Client: Which surface of the target, a cupin type-2 domain-containing protein from Pseudomonadota, does this 63-residue minibinder cover?

The target sequence is MSKTARYQGPLPLDQAKSKFVLTPLEDNRFHRDGPRANVEYRDLGMADASRGRISAKHIRAVQPFGRETGWHWHDMTAHFVYVLKGWVEFKFDGMPEPVTVVAGSCLSQPAGVAHNVIRQSDDLELIEINTPADYVTVECSL

The starting binder is MKILSRKEARRAFLRILRRLRSPDAYKRVLRVFRLLFGKGRRRFSKSEIRVTFPDGTIIVYKV

The predicted pose of the binder on its target:
Amino acid sequence: MSKTARYQGPLPLDQAKSKFVLTPLEDNRFHRDGPRANVEYRDLGMADASRGRISAKHIRAVQPFGRETGWHWHDMTAHFVYVLKGWVEFKFDGMPEPVTVVAGSCLSQPAGVAHNVIRQSDDLELIEINTPADYVTVECSL
Amino acid sequence: MKILSRKEARRAFLRILRRLRSPDAYKRVLRVFRLLFGKGRRRFSKSEIRVTFPDGTIIVYKV
Repeated sequence: MSKTARYQGPLPLDQAKSKFVLTPLEDNRFHRDGPRANVEYRDLGMADASRGRISAKHIRAVQPFGRETGWHWHDMTAHFVYVLKGWVEFKFDGMPEPVTVVAGSCLSQPAGVAHNVIRQSDDLELIEINTPADYVTVECSL
Repeated sequence: MKILSRKEARRAFLRILRRLRSPDAYKRVLRVFRLLFGKGRRRFSKSEIRVTFPDGTIIVYKV
């Protein structure tokens, strides 16, 4: 007798749709192997826990901001930023004015739209979340 | 890293597409391929495109 889809109670742990993952700082360090040289990245475990559906990173500045990131876009379906410290300023293709996001604020970036980080504070820290977890980045001029 | 011709970049991109195992990843990357190398190509004011893939692979080419 095959299992029925009519069960309505909570899933048992071994059938959870995402894994339990706890990422204390001491066990999951920042690294510099990301696209921006002036920041460090810490993988928050969501790509693994969600089986590739969501990525989340803690990003912090470790050098003064020297120059714009340049125009780029990602093959994402959602792109979210929550600023923990400092501020960051974006330009988005199709928007006439830059957007400054300060500590405590969050931003849903229009996914797939070209953007450019044009300024940021030296103490910037933020959380970045995207779907899917893996994506292609294209850097180009506009 | 070596800057490729557009033709060389197209071939390298196709090689990456052939190696993708996930149908969803394939569809997404194919969409990017069509935007970069498709018939209705975009005008670029600057000469270089840099594409970074999830596995860290980078293709840089001249438009």

Consultant: Mostly the target's C-terminal stretch, from Pro132 onward, plus a patch at Trp73 and Asp75. The binder's first strand pairs with target Thr137 to Glu139, while its second helix lies over the patch. All structures and binding outcomes here are computational predictions, made in silico rather than measured.

Client: The first candidate changes binder Thr52 to Asn and Pro54 to Ile. Thr52 shares a backbone hydrogen bond with target Thr137, and Pro54 rests on Asp134 and Tyr135.

Consultant: It is far inferior to the start by the score, with no reliable bound arrangement. Losing a strand-favoring threonine or a rigid loop proline could disturb the pairing, but their effects cannot be separated.

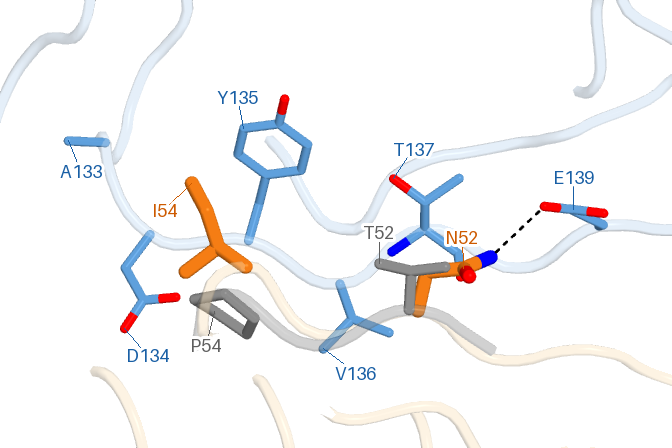
Thr52 to Asn and Pro54 to Ile near target Asp134, Tyr135 and Thr137, with old side chains gray, new ones orange and target residues blue. Here and below, any dashes link polar atoms that lie close in one sampled model; the description keeps to bonds found in a majority of the models.

Client: What about Leu35 to Phe with Phe53 to Leu? The helix leucine touches target Trp73, and the strand phenylalanine touches Val136.

Consultant: Computed binding goes down sharply, and the binder's placement becomes uncertain. Both sites stay hydrophobic, so shape probably matters at one or both.

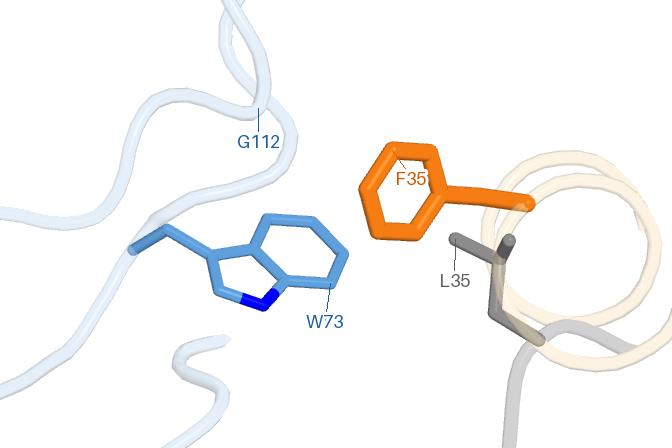
Leu35 to Phe beside target Trp73 and Gly112.

Client: And Arg50 to Asn with Val51 to Met? In the strand, Arg50 makes a backbone hydrogen bond and a salt bridge with target Glu139, while Val51 sits against Val138.

Consultant: The pair is predicted to be severely damaging, and no convincing complex emerges. Asparagine lacks the charge for that bridge, and methionine is longer and floppier than valine. Either could be responsible.

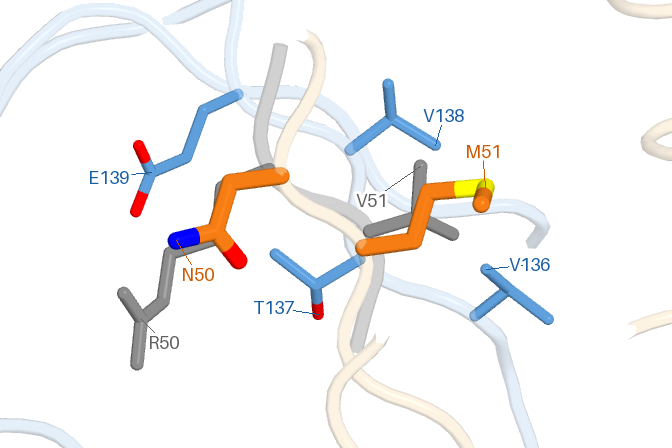
Arg50 to Asn and Val51 to Met opposite target Val138 and Glu139.

Client: Next come Lys46 to Asn and Glu48 to Thr. The loop lysine touches target Ser141 and bonds to it through its backbone; Glu48, in the strand, grazes Glu139.

Consultant: This candidate is superior by the score and becomes the incumbent, the design that further mutations build on. Asn46 has no lasting contact, Thr48 brushes target Glu139 and Cys140, and binder Arg28 gains a salt bridge to Asp75. Removing a negative charge near Glu139 may ease repulsion, though neither mutation appears alone.

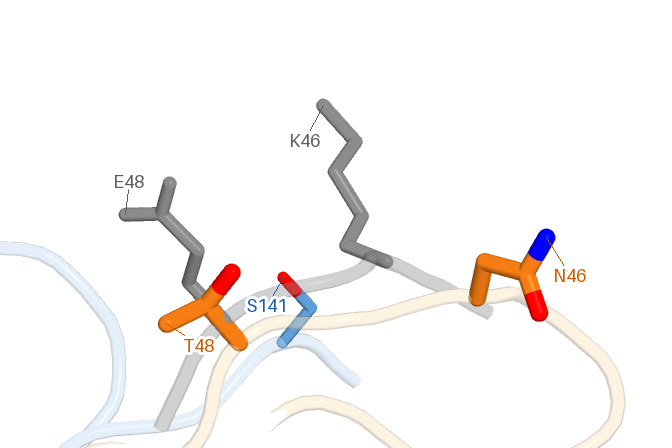
Lys46 to Asn and Glu48 to Thr, with target Ser141.

Client: How does Val51 to Phe fare alone, at the contact with target Val138?

Consultant: It is predicted to bind much more weakly, without a dependable docking position. An aromatic ring is probably too bulky where the paired strands meet.

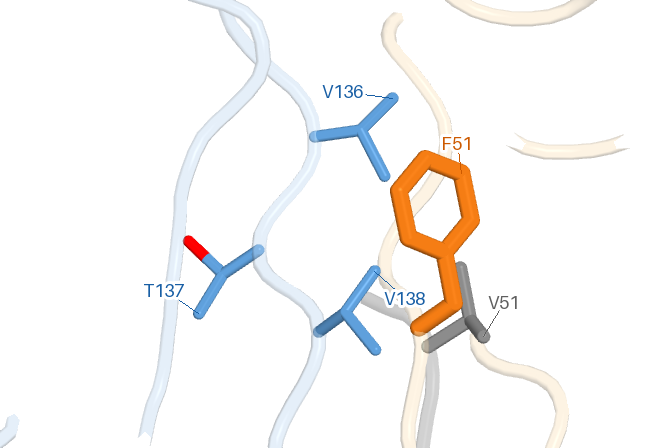
Val51 to Phe, laid onto the earlier pose, near target Val136 and Val138.

Client: Suppose Val51 to Trp comes with Arg28 to Trp. Val51 meets target Val138; Arg28, on the helix, touches Pro132 and holds Asp75 by a salt bridge and a hydrogen bond to its backbone.

Consultant: That is predicted to be strongly deleterious, and the complex is unresolved. Crowding at position 51 would fit the phenylalanine result, but the lost arginine may contribute too.

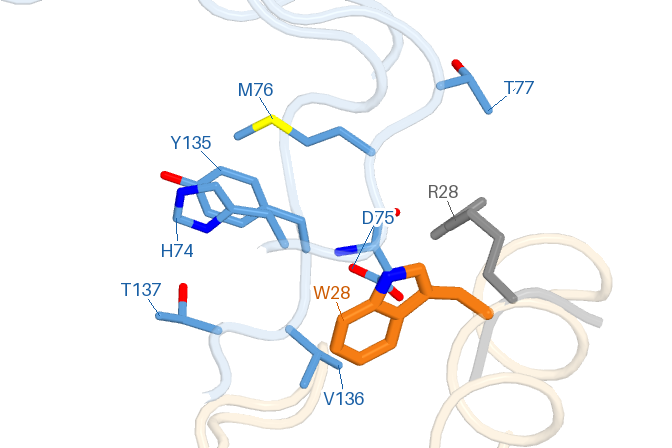
Arg28 to Trp, overlaid on the earlier pose, near target Asp75 and Tyr135.

Client: What of Val32 to Phe and Ile49 to Val? The helix valine lies against target Trp73 and Asp75, the strand isoleucine against Cys140.

Consultant: Computed binding goes far down, leaving no trustworthy contacts to read. The ring might push the helix away, or the shorter valine might loosen packing on Cys140.

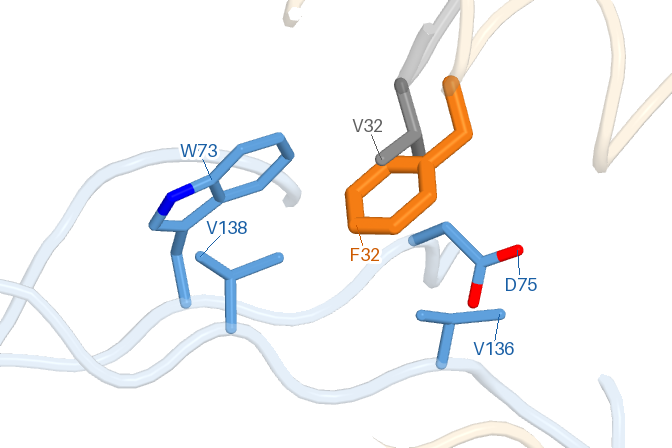
Val32 to Phe among target Trp73, Asp75, Val136 and Val138.

Client: And Arg28 to His by itself, replacing the partner of target Asp75 and Pro132?

Consultant: It is far inferior by the score, and the binder finds no definite position. Histidine is shorter and mostly uncharged, which suggests that arginine's reach, charge or both matter beside Asp75.

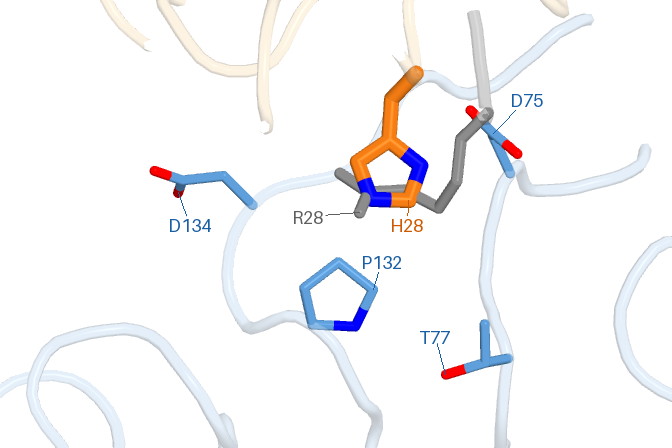
Arg28 to His near target Asp75, Pro132 and Asp134.

Client: Another candidate combines Arg28 to Trp, at that same site, with Arg43 to His, at a loop position lacking a regular target partner.

Consultant: It is predicted to be highly damaging, again with uncertain docking. Losing Arg28 is a plausible cause, although position 43 cannot be cleared.

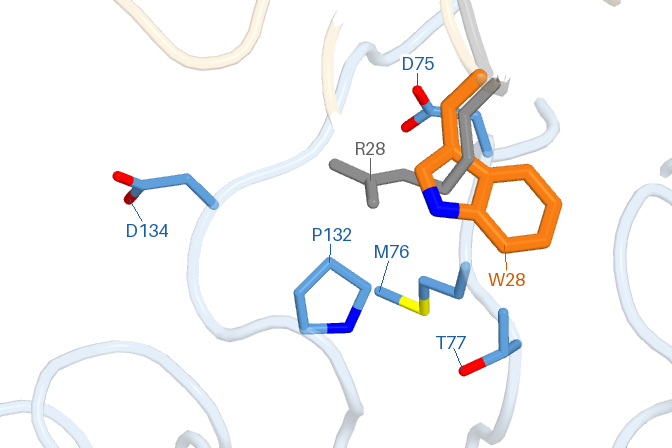
Arg28 to Trp, placed on the earlier pose, beside target Asp75 and Pro132.

Client: What happens with Arg28 to Leu and Val32 to Tyr? Both original residues touch target Asp75, and Val32 also meets Trp73.

Consultant: Predicted binding is much weaker, and no clear complex forms. The pair removes a positive charge and adds bulk over the same patch, and either may spoil the helix's fit.

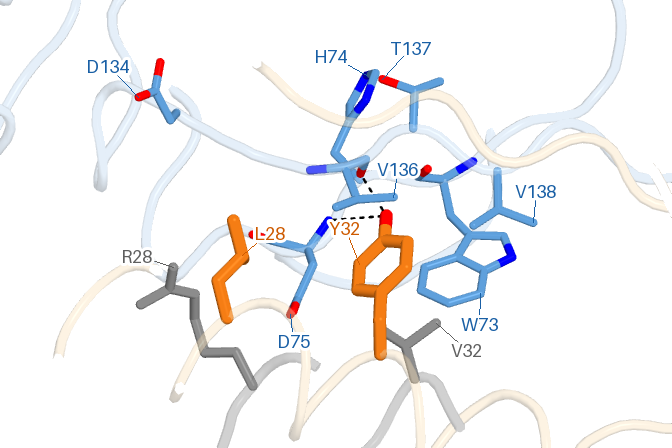
Arg28 to Leu and Val32 to Tyr around target Trp73, Asp75 and Val136.

Client: Consider Asn46 to Lys with Ser47 to Gly. In this loop, Asn46 has no stable partner and Ser47 only skims target Ser141.

Consultant: Computed binding goes up, making this the incumbent, with Thr48 retained. The restored lysine lies against target Ser141 and Leu142, Gly47 makes no persistent contact, and binder Arg43 gains a salt bridge to Asp93. Glycine may let the loop bend more favorably, but the credit belongs to the pair.

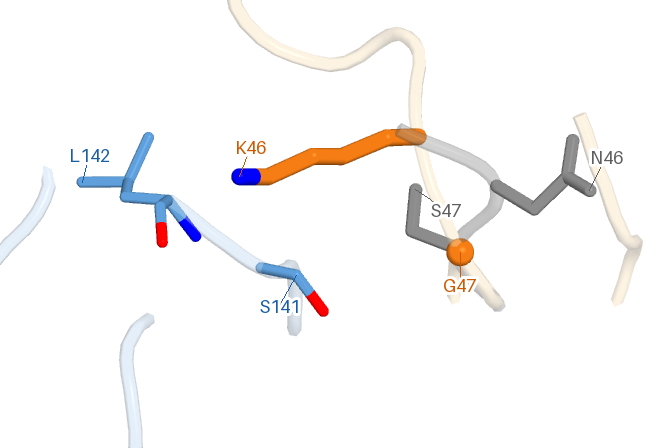
Asn46 to Lys and Ser47 to Gly by target Ser141 and Leu142, with the old binder laid onto the new pose.

Client: How about Ile49 to Leu and Phe53 to Pro, at the strand's contacts with target Cys140 and Val136?

Consultant: They are predicted to be very deleterious, with no credible placement. Proline lacks a backbone amide hydrogen and tends to break strands, so it is the likelier culprit, though leucine's different branching may also count.

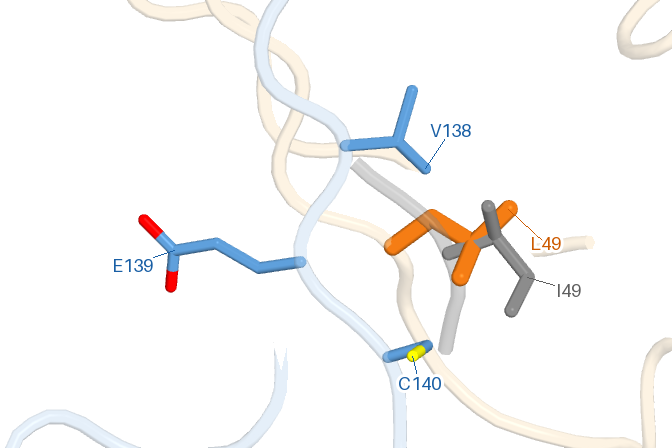
Ile49 to Leu beside target Val138, Glu139 and Cys140.

Client: What does Phe44 to Tyr do? This loop ring sits against target Trp73 and Cys140.

Consultant: It is predicted to be advantageous and joins the incumbent. Tyr44 hydrogen-bonds to Trp73 and nestles against Cys140 and Leu142, while binder Arg43 loses its bridge to Asp93. The hydroxyl apparently adds a polar anchor while preserving aromatic packing.

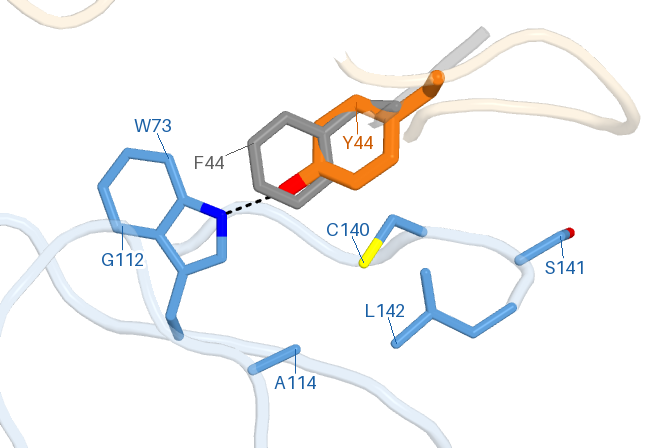
Phe44 to Tyr among target Trp73, Cys140 and Leu142.

Client: Then take Arg28 to Val with Tyr44 to Trp. In this incumbent, Arg28 simply rests on target Asp75 and Pro132, and Tyr44 has the contacts you describe.

Consultant: The candidate is far inferior by the score. Val28 keeps only Asp75, and Trp44 touches Trp73 without the hydrogen bond or the Cys140 and Leu142 contacts. Binder Arg31 gains a salt bridge to Asp75 and Val32 reaches target Val136, seemingly too little compensation.

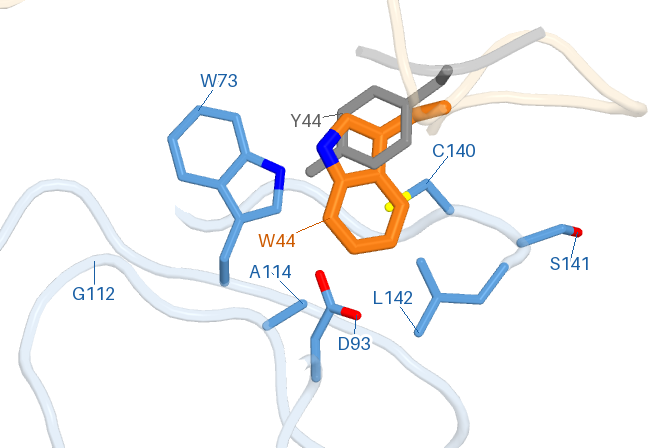
Tyr44 to Trp near target Trp73, Cys140 and Leu142.

Client: And Tyr44 to Phe with Pro54 to Ser? Tyr44 bonds to target Trp73, and Pro54 covers Asp134 and Tyr135.

Consultant: Computed binding goes down steeply. Phe44 touches Trp73 and Cys140 but cannot make the hydrogen bond, and Ser54 retains only Asp134. Undoing the tyrosine probably costs something, and losing the Tyr135 contact may add to it.

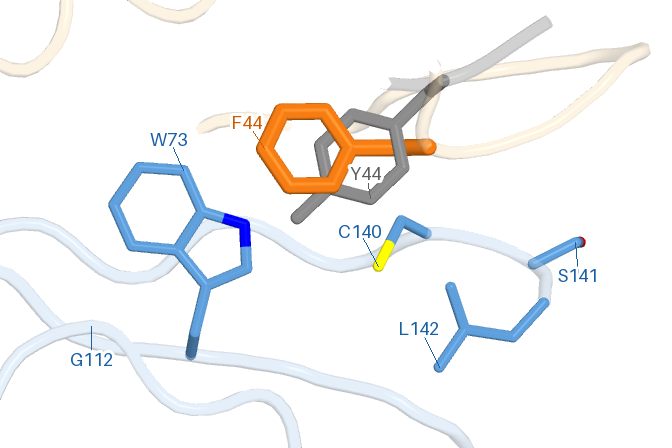
Tyr44 to Phe beside target Trp73 and Cys140.

Client: What about Thr52 to Phe with Pro54 to Ile, where the binder pairs with target Thr137 and leans on Asp134 and Tyr135?

Consultant: This is predicted to bind far more weakly. Yet those contacts persist, Phe52 adds packing against Thr137 and Glu139, and binder Arg28 bonds to the backbone of Asp134. The contacts do not explain the result; lost proline rigidity is one possibility.

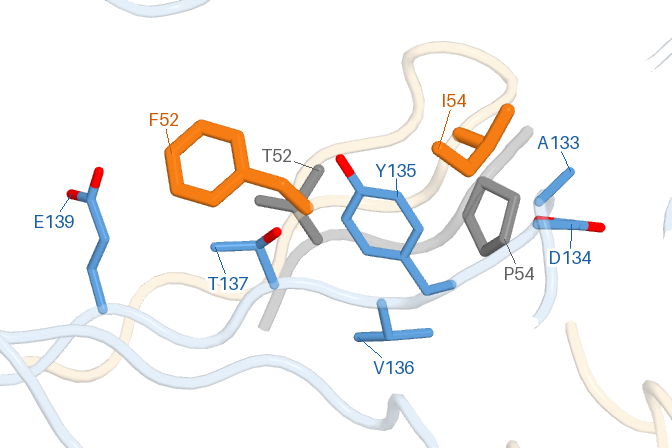
Thr52 to Phe and Pro54 to Ile along target Asp134, Tyr135, Thr137 and Glu139.

Client: How do Ala25 to Arg and Leu30 to Lys fare? Neither helix residue consistently touches the target.

Consultant: They are predicted to be roughly neutral, so the incumbent stays. Arg25 forms a salt bridge with target Asp134, while Lys30 finds no partner. An exposed bridge may barely repay the cost of shedding water and fixing a flexible side chain.

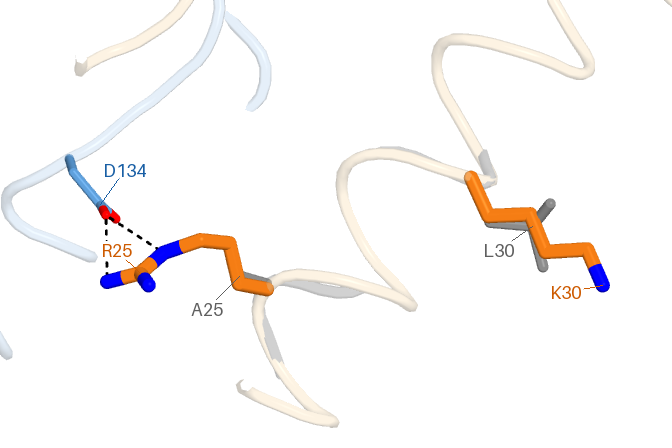
Ala25 to Arg and Leu30 to Lys, with target Asp134.

Client: Suppose Arg28 to Met accompanies Tyr44 to Phe, altering the contacts with target Asp75 and Pro132 and the bond to Trp73.

Consultant: That is predicted to be heavily damaging. Met28 touches Asp75 and Asp134 through Val136 but leaves Pro132, and Phe44 meets Trp73, Ala114, Cys140 and Leu142 without a hydrogen bond. Binder Arg31 and Arg43 gain bridges to Asp75 and Asp93, and Val32 reaches Val136. These additions apparently cannot replace what arginine, tyrosine or both provide.

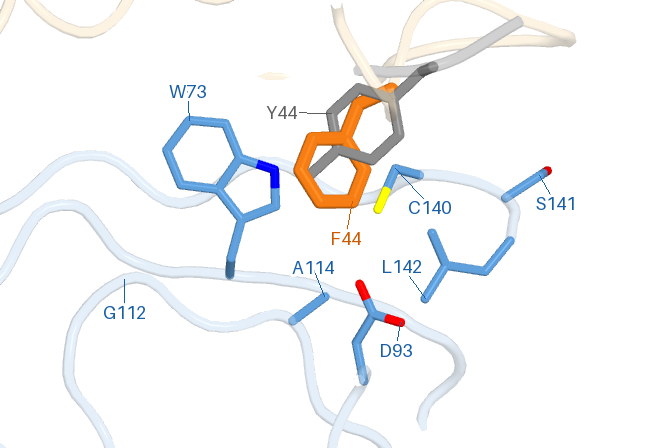
Tyr44 to Phe amid target Trp73, Ala114, Cys140 and Leu142.

Client: And Phe53 to Val alone, where the ring meets target Val136?

Consultant: It is inferior by the score, though less drastically. Val53 loses steady contact, even as binder Val32 reaches Val136 and Arg31 bridges to Asp75. Valine suits a strand but is probably too short here.

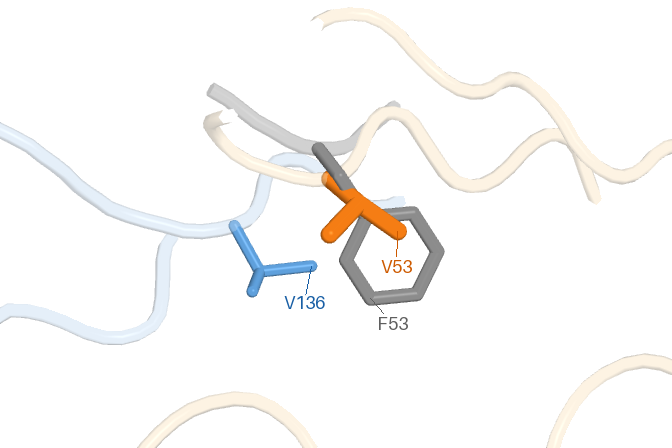
Phe53 to Val opposite target Val136.

Client: Which design comes out best overall?

Consultant: The incumbent carrying Phe44 to Tyr, Ser47 to Gly and Glu48 to Thr, with Lys46 as it is in the start. It is far superior to the starting binder by the score, and its interface is confidently predicted.

Its sequence is MKILSRKEARRAFLRILRRLRSPDAYKRVLRVFRLLFGKGRRRYSKGTIRVTFPDGTIIVYKV

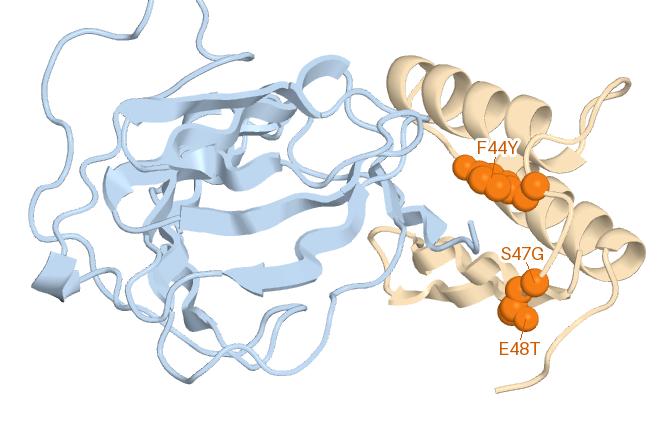
The whole final complex, with the target pale blue, the binder pale orange and side chains that differ from the start as orange spheres.

Client: So what does this target want from a binder?

Consultant: The predictions favor a strand whose backbone pairs with target Thr137 and Glu139 through Thr52 and Arg50, the arginine also supplying a salt bridge. Alongside, they favor Ile49 on target Cys140, compact Val51 on Val138, a large Phe53 on Val136, and Pro54 against Asp134 and Tyr135. On the helix, they favor Arg28 by target Asp75 and Pro132, with aliphatic Val32 and Leu35 on Trp73. Around the loop, they favor Tyr44 bonding to Trp73, Lys46 on Leu142, a flexible Gly47 and an uncharged Thr48.

The evidence is cleanest at binder positions 28, 44, 51 and 53, where single mutations isolate the effect; the rest comes from pairs. The predictions argue against replacing Arg28, enlarging positions 32 or 51, shrinking Phe53, putting proline in the strand or removing it from position 54, and against assuming that extra contacts make a better design.